A nanobody against the nitrogenase molybdenum-iron protein beta subunit

The target is subunit beta of the nitrogenase molybdenum-iron protein from Lacrimispora.

Target sequence: MKNQKRKRVGARRKKEYSRREGLHRLLDLVLDINGINRRDHEITGNLPTAFFDFSGHTAAAHMRVYTSGWGSGQDHEWCCDVWEDGDINEAIKQLEKLKFDLRSGANEPT

Starting nanobody, numbered sequentially along the chain: QVQLVESGGGLVQPGGSLRLSCAASGSTFSTNSMGWYRQAPGKQRELVAHINSRGYIYYADSVKGRFTISRDNAKNTVYLQMNSLKPEDTAVYYCNEAKSTIIFKGEVTTSSYNSWGQGTQVTVSS

Computed backbone of the complex, before any changes:
């Protein structure tokens, strides 16, 4: 009899990503936030700007988001470091939330 | 497994300076995110400073401009230079290593920690 209560895994539909799949997903999220075109304050203003970095030495992923646009000397407001043995699925969840919040608040008209 | 040993705490007058050190034993120091936290009596442990392996740094607003975190990968050591110390900085200071850290607006929102040090006492007496 297994009476130990774990947090219930909510839905079986919630995807657990393998490491490789998770890295792809993180990069996809960064591209969703930033877009694939250049961010230039004179053109894109305060649109969110995101960076993805994968270190071949450590196999770590590093992400930074400037939620109000990138500018010289500005700090990013959101960052995430995920090491080889880190919880990549939690990182994905948090970046998905950030993306949703940015789109909900951005009100991109056209 | 990483073991962390803090040193450099002590008693100092307001306006003084201290430099904390956190020596890590382990083969992967250069790949780890490191942080300094503090806990005053009756308060919850709070982030003071965080540095990742790429050199991205965060400071708590209460210490920004006065404290500097740095790391020396050759010595497997992270430092906290504390200047212009105030009585409010009195606390036990803990070093940690994290597997993953998410910081938003200067606050740690999610973290997975590998190791904590035992702490070093900093006392700023007026």
């Amino acid at each position: 009899m297994k009476n130990q209560k774990r947090k219930r895994v909510g839905a079986r539909r919630k995807k657990e990503y393998s490491r490789r799949e998770g890295l792809h997903r993180l990069l996809d999220l960064v591209l969703d936030i930033n877009g694939i075109n250049r961010r230039d304050h004179e053109i894109t203003g305060n649109l969110p700007t995101a960076f993805f970095d994968f270190s071949g030495h450590t196999a770590a992923a590093h992400m930074r988001v400037y939620t109000s646009g990138w500018g010289s000397g500005q700090d990013h407001e959101w960052c995430c470091d995920v090491w080889e043995d880190g919880d990549i699925n939690e990182a994905i969840k948090q970046l998905e939330k950030l993306k949703f919040d940015l789109r909900s608040g951005a009100n991109e008209p056209t | 497994q990483v073991q962390l040993v803090e040193s450099g705490g002590g008693l100092v007058q307001p306006g003084g300076s201290l430099r904390l050190s956190c020596a890590a034993s382990g083969s992967t120091f250069s790949t780890n995110s490191m942080g300094w936290y503090r806990q005053a009596p009756g308060k919850q442990r709070e982030l003071v400073a965080h540095i990742n392996s790429r050199g991205y740094i965060y400071y708590a607003d209460s210490v920004k401009g006065r404290f500097t975190i740095s790391r020396d990968n050759a010595k497997n050591t992270v430092y906290l230079q504390m200047n212009s110390l105030k009585p409010e900085d009195t606390a036990v200071y803990y070093c940690n290593e994290a597997k993953s850290t998410i910081i938003f607006k200067g606050e740690v929102t999610t973290s997975s920690y590998n190791s904590w040090g035992q702490g070093t006492q900093v006392t700023v007496s007026s």

All structures and binding effects described here are computed, not measured.

The first mutant changes the binder's serine 100 to threonine in CDR3, where the serine only grazes the target's Asp81, Val82, Trp83 and Asp87. Predicted affinity increases over the starting design, and the mutant becomes the running best. Thr100 hydrogen-bonds to the backbone of target Asp87, although binder Asn52 loses its hold on target Asp81. The added methyl group may help orient the hydroxyl for the new bond.

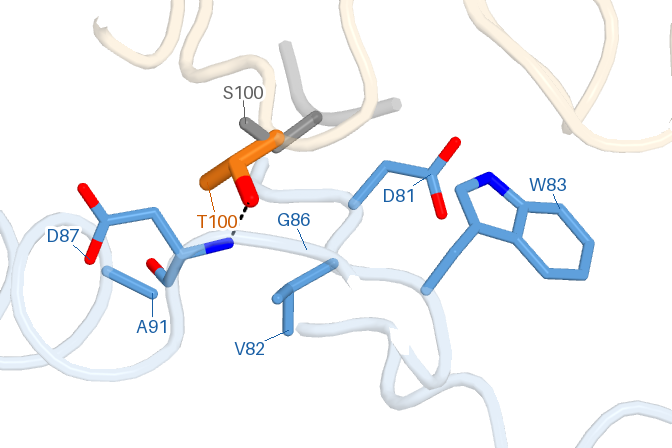
Serine 100 to threonine, with the old side chain gray, the new one orange, and target residues including Asp81, Trp83 and Asp87 blue. The close-ups each come from a single predicted structure, whose polar contacts are dashed; only those that persist from model to model count as bonds in the text.

Phenylalanine 104 to threonine replaces a CDR3 ring that rests against the target's Glu77, Trp78 and Leu98. Taken on its own, this mutation is predicted to disfavor binding. Thr104 keeps only the contact with Trp78, probably because it is too short to cover the same largely hydrophobic patch.

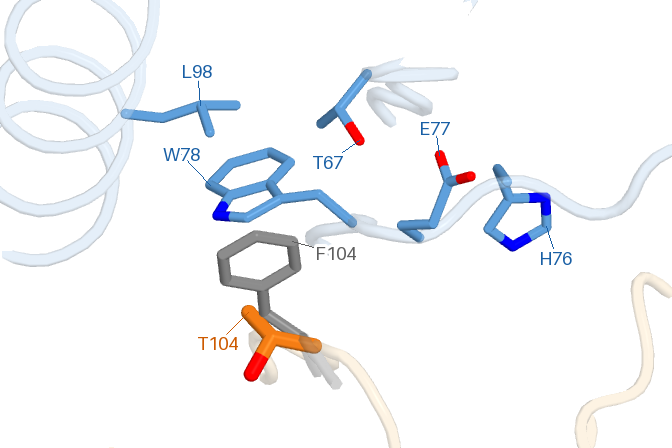
Phenylalanine 104 to threonine, with target Glu77, Trp78 and Leu98.

Threonine 101 to isoleucine alters a CDR3 residue whose backbone hydrogen-bonds to that of target Asp81. The variant shows better predicted binding and is carried forward. The backbone bond persists, binder Asn52 regains Asp81, and binder Thr109 meets target Glu90. The isoleucine side chain gains no contact itself, so it may act by steadying the extended shape of the loop.

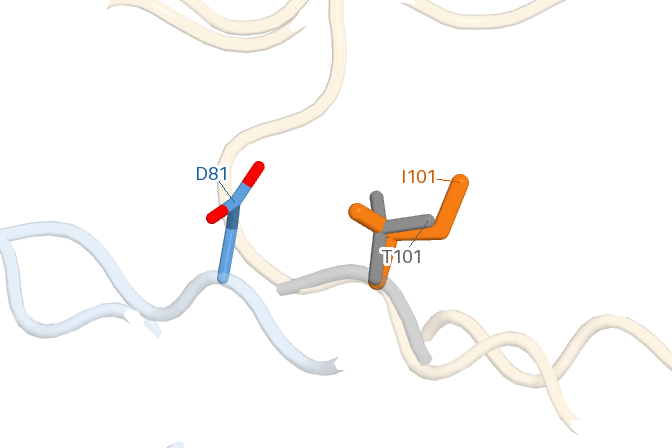
Threonine 101 to isoleucine, beside target Asp81.

Isoleucine 103, also in CDR3, pairs with the backbone of target Cys79 and lies against that residue. In the isoleucine 103 to lysine variant, the modelled bond with the target is far weaker than in the running best. Lysine keeps both local contacts, but the pose shifts and CDR1 loses interactions with target Thr58, Asp81 and Trp83. A flexible, charged side chain may support the strand pairing less well than a branched, hydrophobic one.

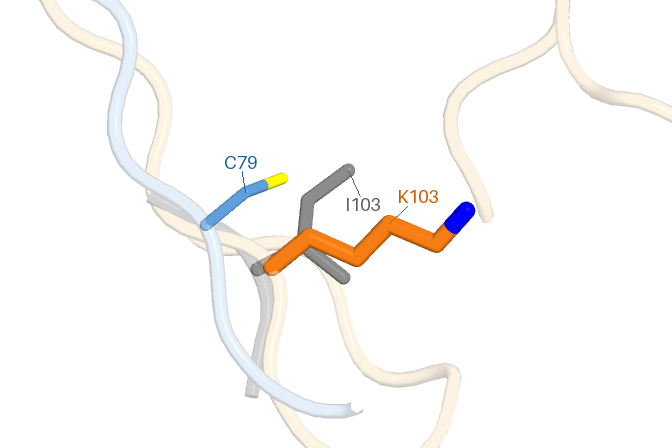
Isoleucine 103 to lysine, beside target Cys79.

Tyrosine 56 to glutamine removes a CDR2 ring that contacts the target's His62 and Arg64. Predicted affinity is about maintained, and the running best stays unchanged. Gln56 still touches Arg64. Binder Asn52 loses a hydrogen bond to His62 while binder His50 gains one to target Asp81, so the changes may roughly cancel.

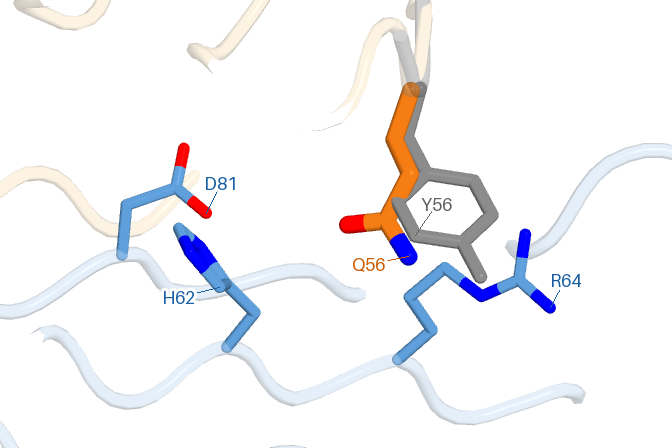
Tyrosine 56 to glutamine, with target His62, Arg64 and Asp81.

A double mutant combines tyrosine 56 to methionine with isoleucine 101 to serine, at the residues that meet target His62 and Arg64 and the Asp81 backbone, respectively. Together, the mutations are predicted to disfavor binding. Met56 touches target Arg64 and His76, and Ser101 keeps the backbone bond, but the salt bridge from binder framework Lys64 to target Asp75 disappears. The loss cannot be assigned to either mutation alone.

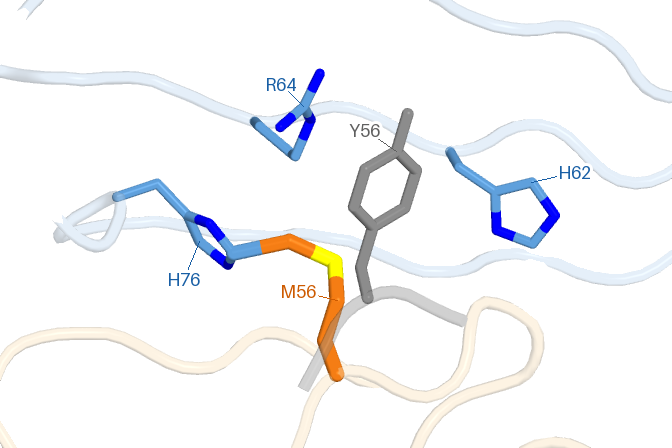
Tyrosine 56 to methionine, with target His62, Arg64 and His76.

Serine 111 to isoleucine exchanges a CDR3 residue that hydrogen-bonds to target Asp87 and touches target Glu90. The variant shows poorer predicted binding. Ile111 finds no lasting contact, and the salt bridge of binder Lys64 is again lost. A hydrocarbon side chain cannot donate a hydrogen bond and probably suits these acidic neighbors poorly.

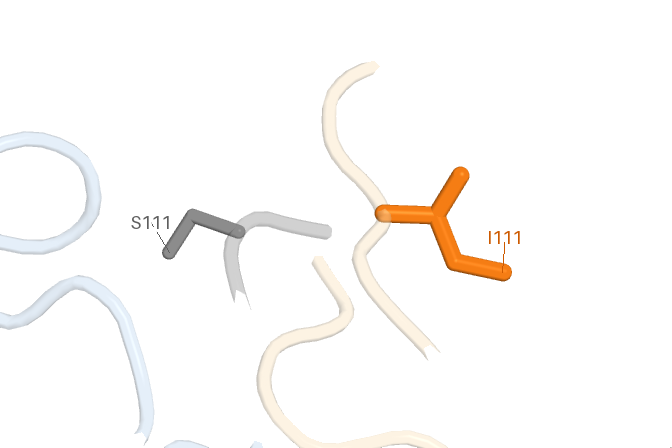
Serine 111 to isoleucine, with the old binder overlaid on the new pose.

Arginine 54 in CDR2 forms a salt bridge with target Asp53. In the arginine 54 to tyrosine variant, the computed bond with the target is about as strong as in the running best, which is retained. Tyr54 hydrogen-bonds to the backbone of target Ser55 and Ala60 and leans on Ser55. These interactions appear to compensate for the lost charge pair.

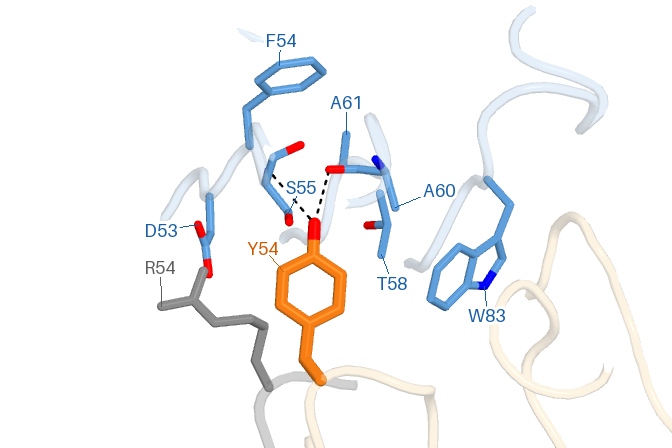
Arginine 54 to tyrosine, with target Asp53, Ser55 and Ala60.

Isoleucine 101 to histidine returns to the binder residue paired with the backbone of target Asp81. Predicted affinity decreases relative to the running best. His101 keeps the pairing and also presses against Asp81, while binder Asn52 loses that residue and binder Ser53 loses target Trp83. The ring may crowd CDR2 out of its contacts.

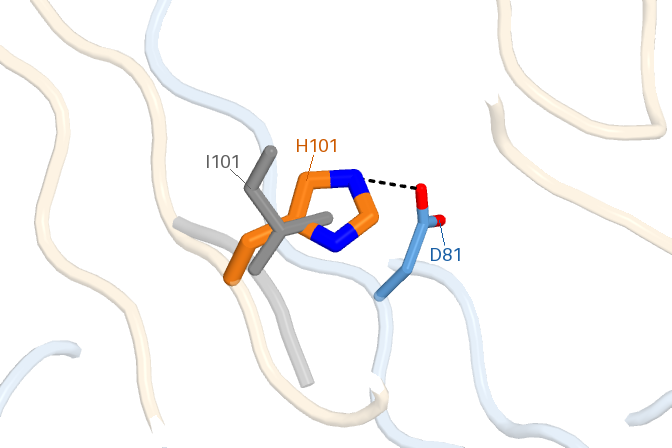
Isoleucine 101 to histidine, beside target Asp81.

Tyrosine 56 to lysine puts a positive charge in place of the binder ring that meets target His62 and Arg64. By itself, the mutation appears to disfavor binding in the model. Lys56 touches target His76 and forms a salt bridge with target Asp75, but binder Lys64 loses its own bridge to that aspartate. The new lysine seems merely to take over an existing partner while giving up the ring's contacts.

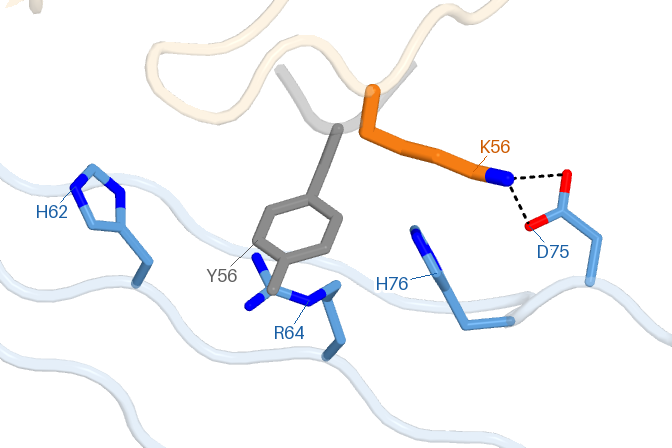
Tyrosine 56 to lysine, with target His62, Arg64, Asp75 and His76.

Isoleucine 103 to glycine removes the binder side chain that lies against target Cys79, where the backbones pair. The variant shows much poorer predicted binding. No reliable placement on the target emerges, so its contacts cannot be described. Glycine offers no side-chain surface and makes the backbone flexible, which could undo the paired strand.

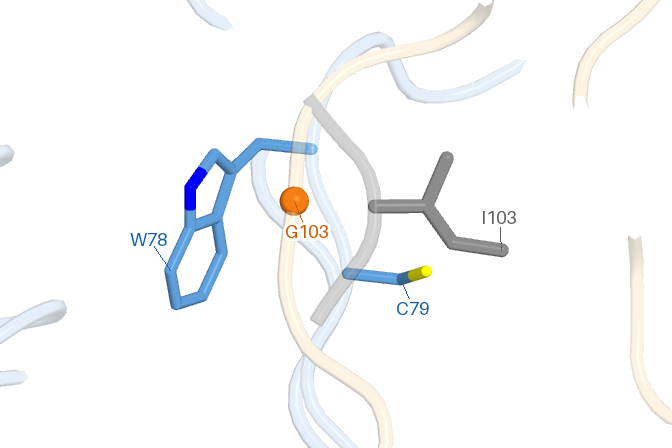
Isoleucine 103 to glycine, with target Trp78 and Cys79.

Isoleucine 57 to proline affects a CDR2 residue with no persistent target contact. In this variant, the bond with the target is expected to be weaker than in the running best. Pro57 just brushes target His76, while binder Asn52 loses target Asp81 and binder Tyr56 loses target His62. Proline restricts the backbone and may thereby displace its neighbors.

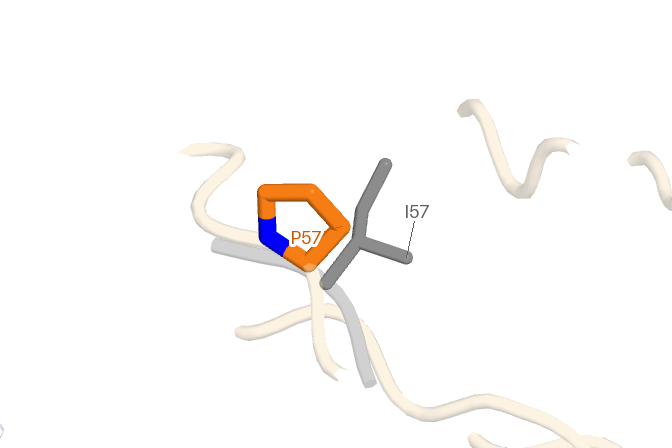
Isoleucine 57 to proline in the binder.

Serine 33 to phenylalanine replaces a CDR1 residue that hydrogen-bonds to the target's Asp81 and Trp83. Predicted affinity increases, and this mutant becomes the running best. The ring settles against target Ala60, Asp81, Val82 and Trp83, and binder His50 gains a hydrogen bond to Asp81. Covering this partly hydrophobic surface probably outweighs losing the serine's bonds.

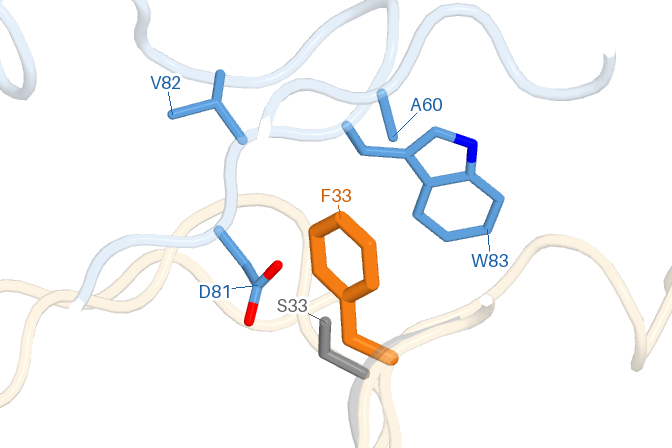
Serine 33 to phenylalanine, with target Ala60, Asp81, Val82 and Trp83.

Isoleucine 102 to glutamate changes a CDR3 side chain nestled among the target's Trp78, Cys80, Ala91 and Gln94. Taken on its own, the mutation is predicted to disfavor binding strongly. The model gives no dependable arrangement of the complex. Burying a carboxylate in this mostly nonpolar site, near the target's acidic Glu90, is likely to be costly.

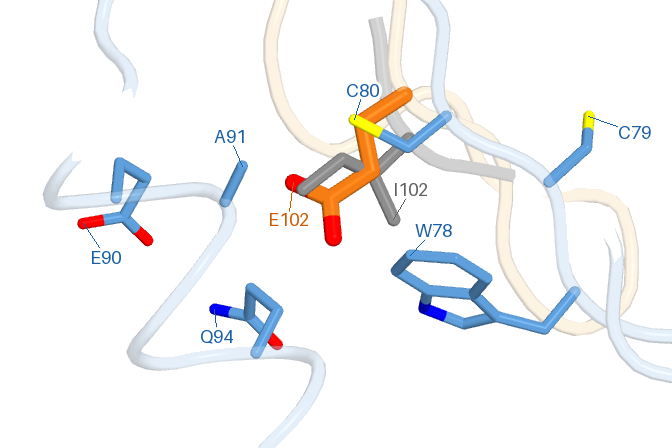
Isoleucine 102 to glutamate, with target Trp78, Cys80, Glu90, Ala91 and Gln94.

Isoleucine 103 to phenylalanine places an aromatic residue at the binder position that pairs with and rests against target Cys79. The variant shows poorer predicted binding. Both interactions survive, so the contacts do not explain the decline. Together with the lysine and glycine mutants, it suggests that isoleucine's branched shape matters as well as its hydrophobicity.

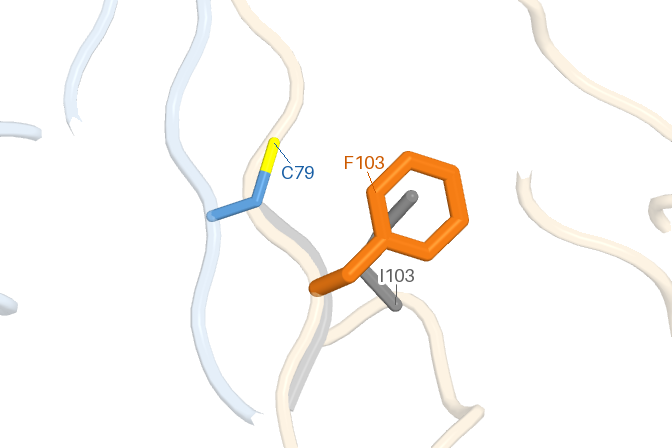
Isoleucine 103 to phenylalanine, beside target Cys79.

Another double mutant joins threonine 31 to serine in CDR1 with threonine 110 to glycine in CDR3. The threonines touch target Thr58 and Glu90, respectively. In this variant, the predicted bond with the target is stronger than in the running best, and both mutations are kept. Ser31 retains Thr58 and adds contact with target Trp83, including a hydrogen bond through its own backbone. Gly110 only skims target Gln94, but the backbone of binder Thr109 now hydrogen-bonds to it. Smaller side chains may let both loops settle closer, though neither mutation can be credited separately.

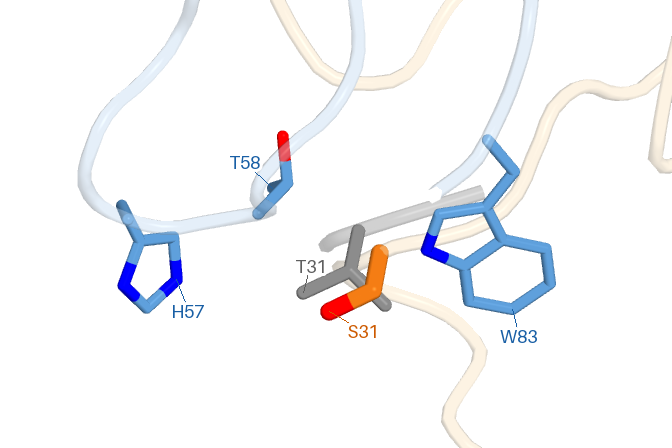
Threonine 31 to serine, with target His57, Thr58 and Trp83.

This mutant is the overall best, with a confidently modelled interface and far better predicted binding than the starting design. It carries Ser31, Phe33, Thr100, Ile101 and Gly110.

Final sequence: QVQLVESGGGLVQPGGSLRLSCAASGSTFSSNFMGWYRQAPGKQRELVAHINSRGYIYYADSVKGRFTISRDNAKNTVYLQMNSLKPEDTAVYYCNEAKTIIIFKGEVTGSSYNSWGQGTQVTVSS

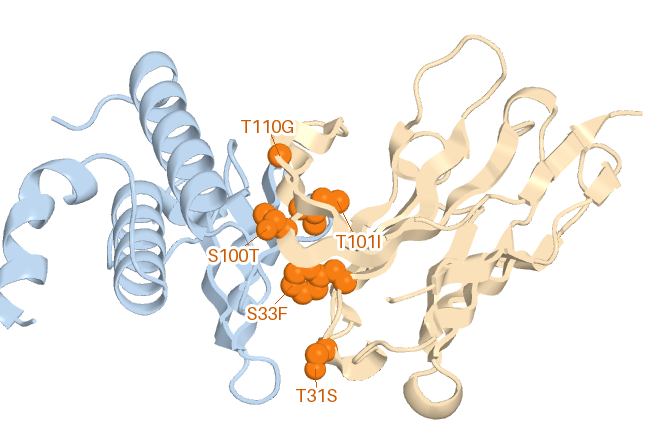
The final complex, with the target pale blue, the binder pale orange, and side chains that differ from the start as orange spheres.

For this target, the predictions favor an extended CDR3 in which binder residues 99, 101, 103 and 105 pair with the backbone of target Trp83, Asp81, Cys79 and Glu77. Isoleucine is the preferred side chain among those tried at 101 and 103. Hydrophobic Ile102 and Phe104 cover the surface around target Trp78, and an aromatic ring at binder position 33 covers that around target Trp83. Small hydroxyl-bearing residues, Thr100 and Ser111, suit the neighborhood of target Asp87, and Ser31 with Gly110 is favored as a pair. CDR2 is more tolerant, accepting tyrosine at 54 or glutamine at 56 with little predicted change.

The predictions argue most strongly against glutamate at binder position 102 and lysine or glycine at 103. They also disfavor phenylalanine at 103, histidine at 101, threonine at 104, isoleucine at 111, proline at 57, and a lysine at 56 that appears to compete with binder Lys64 for target Asp75.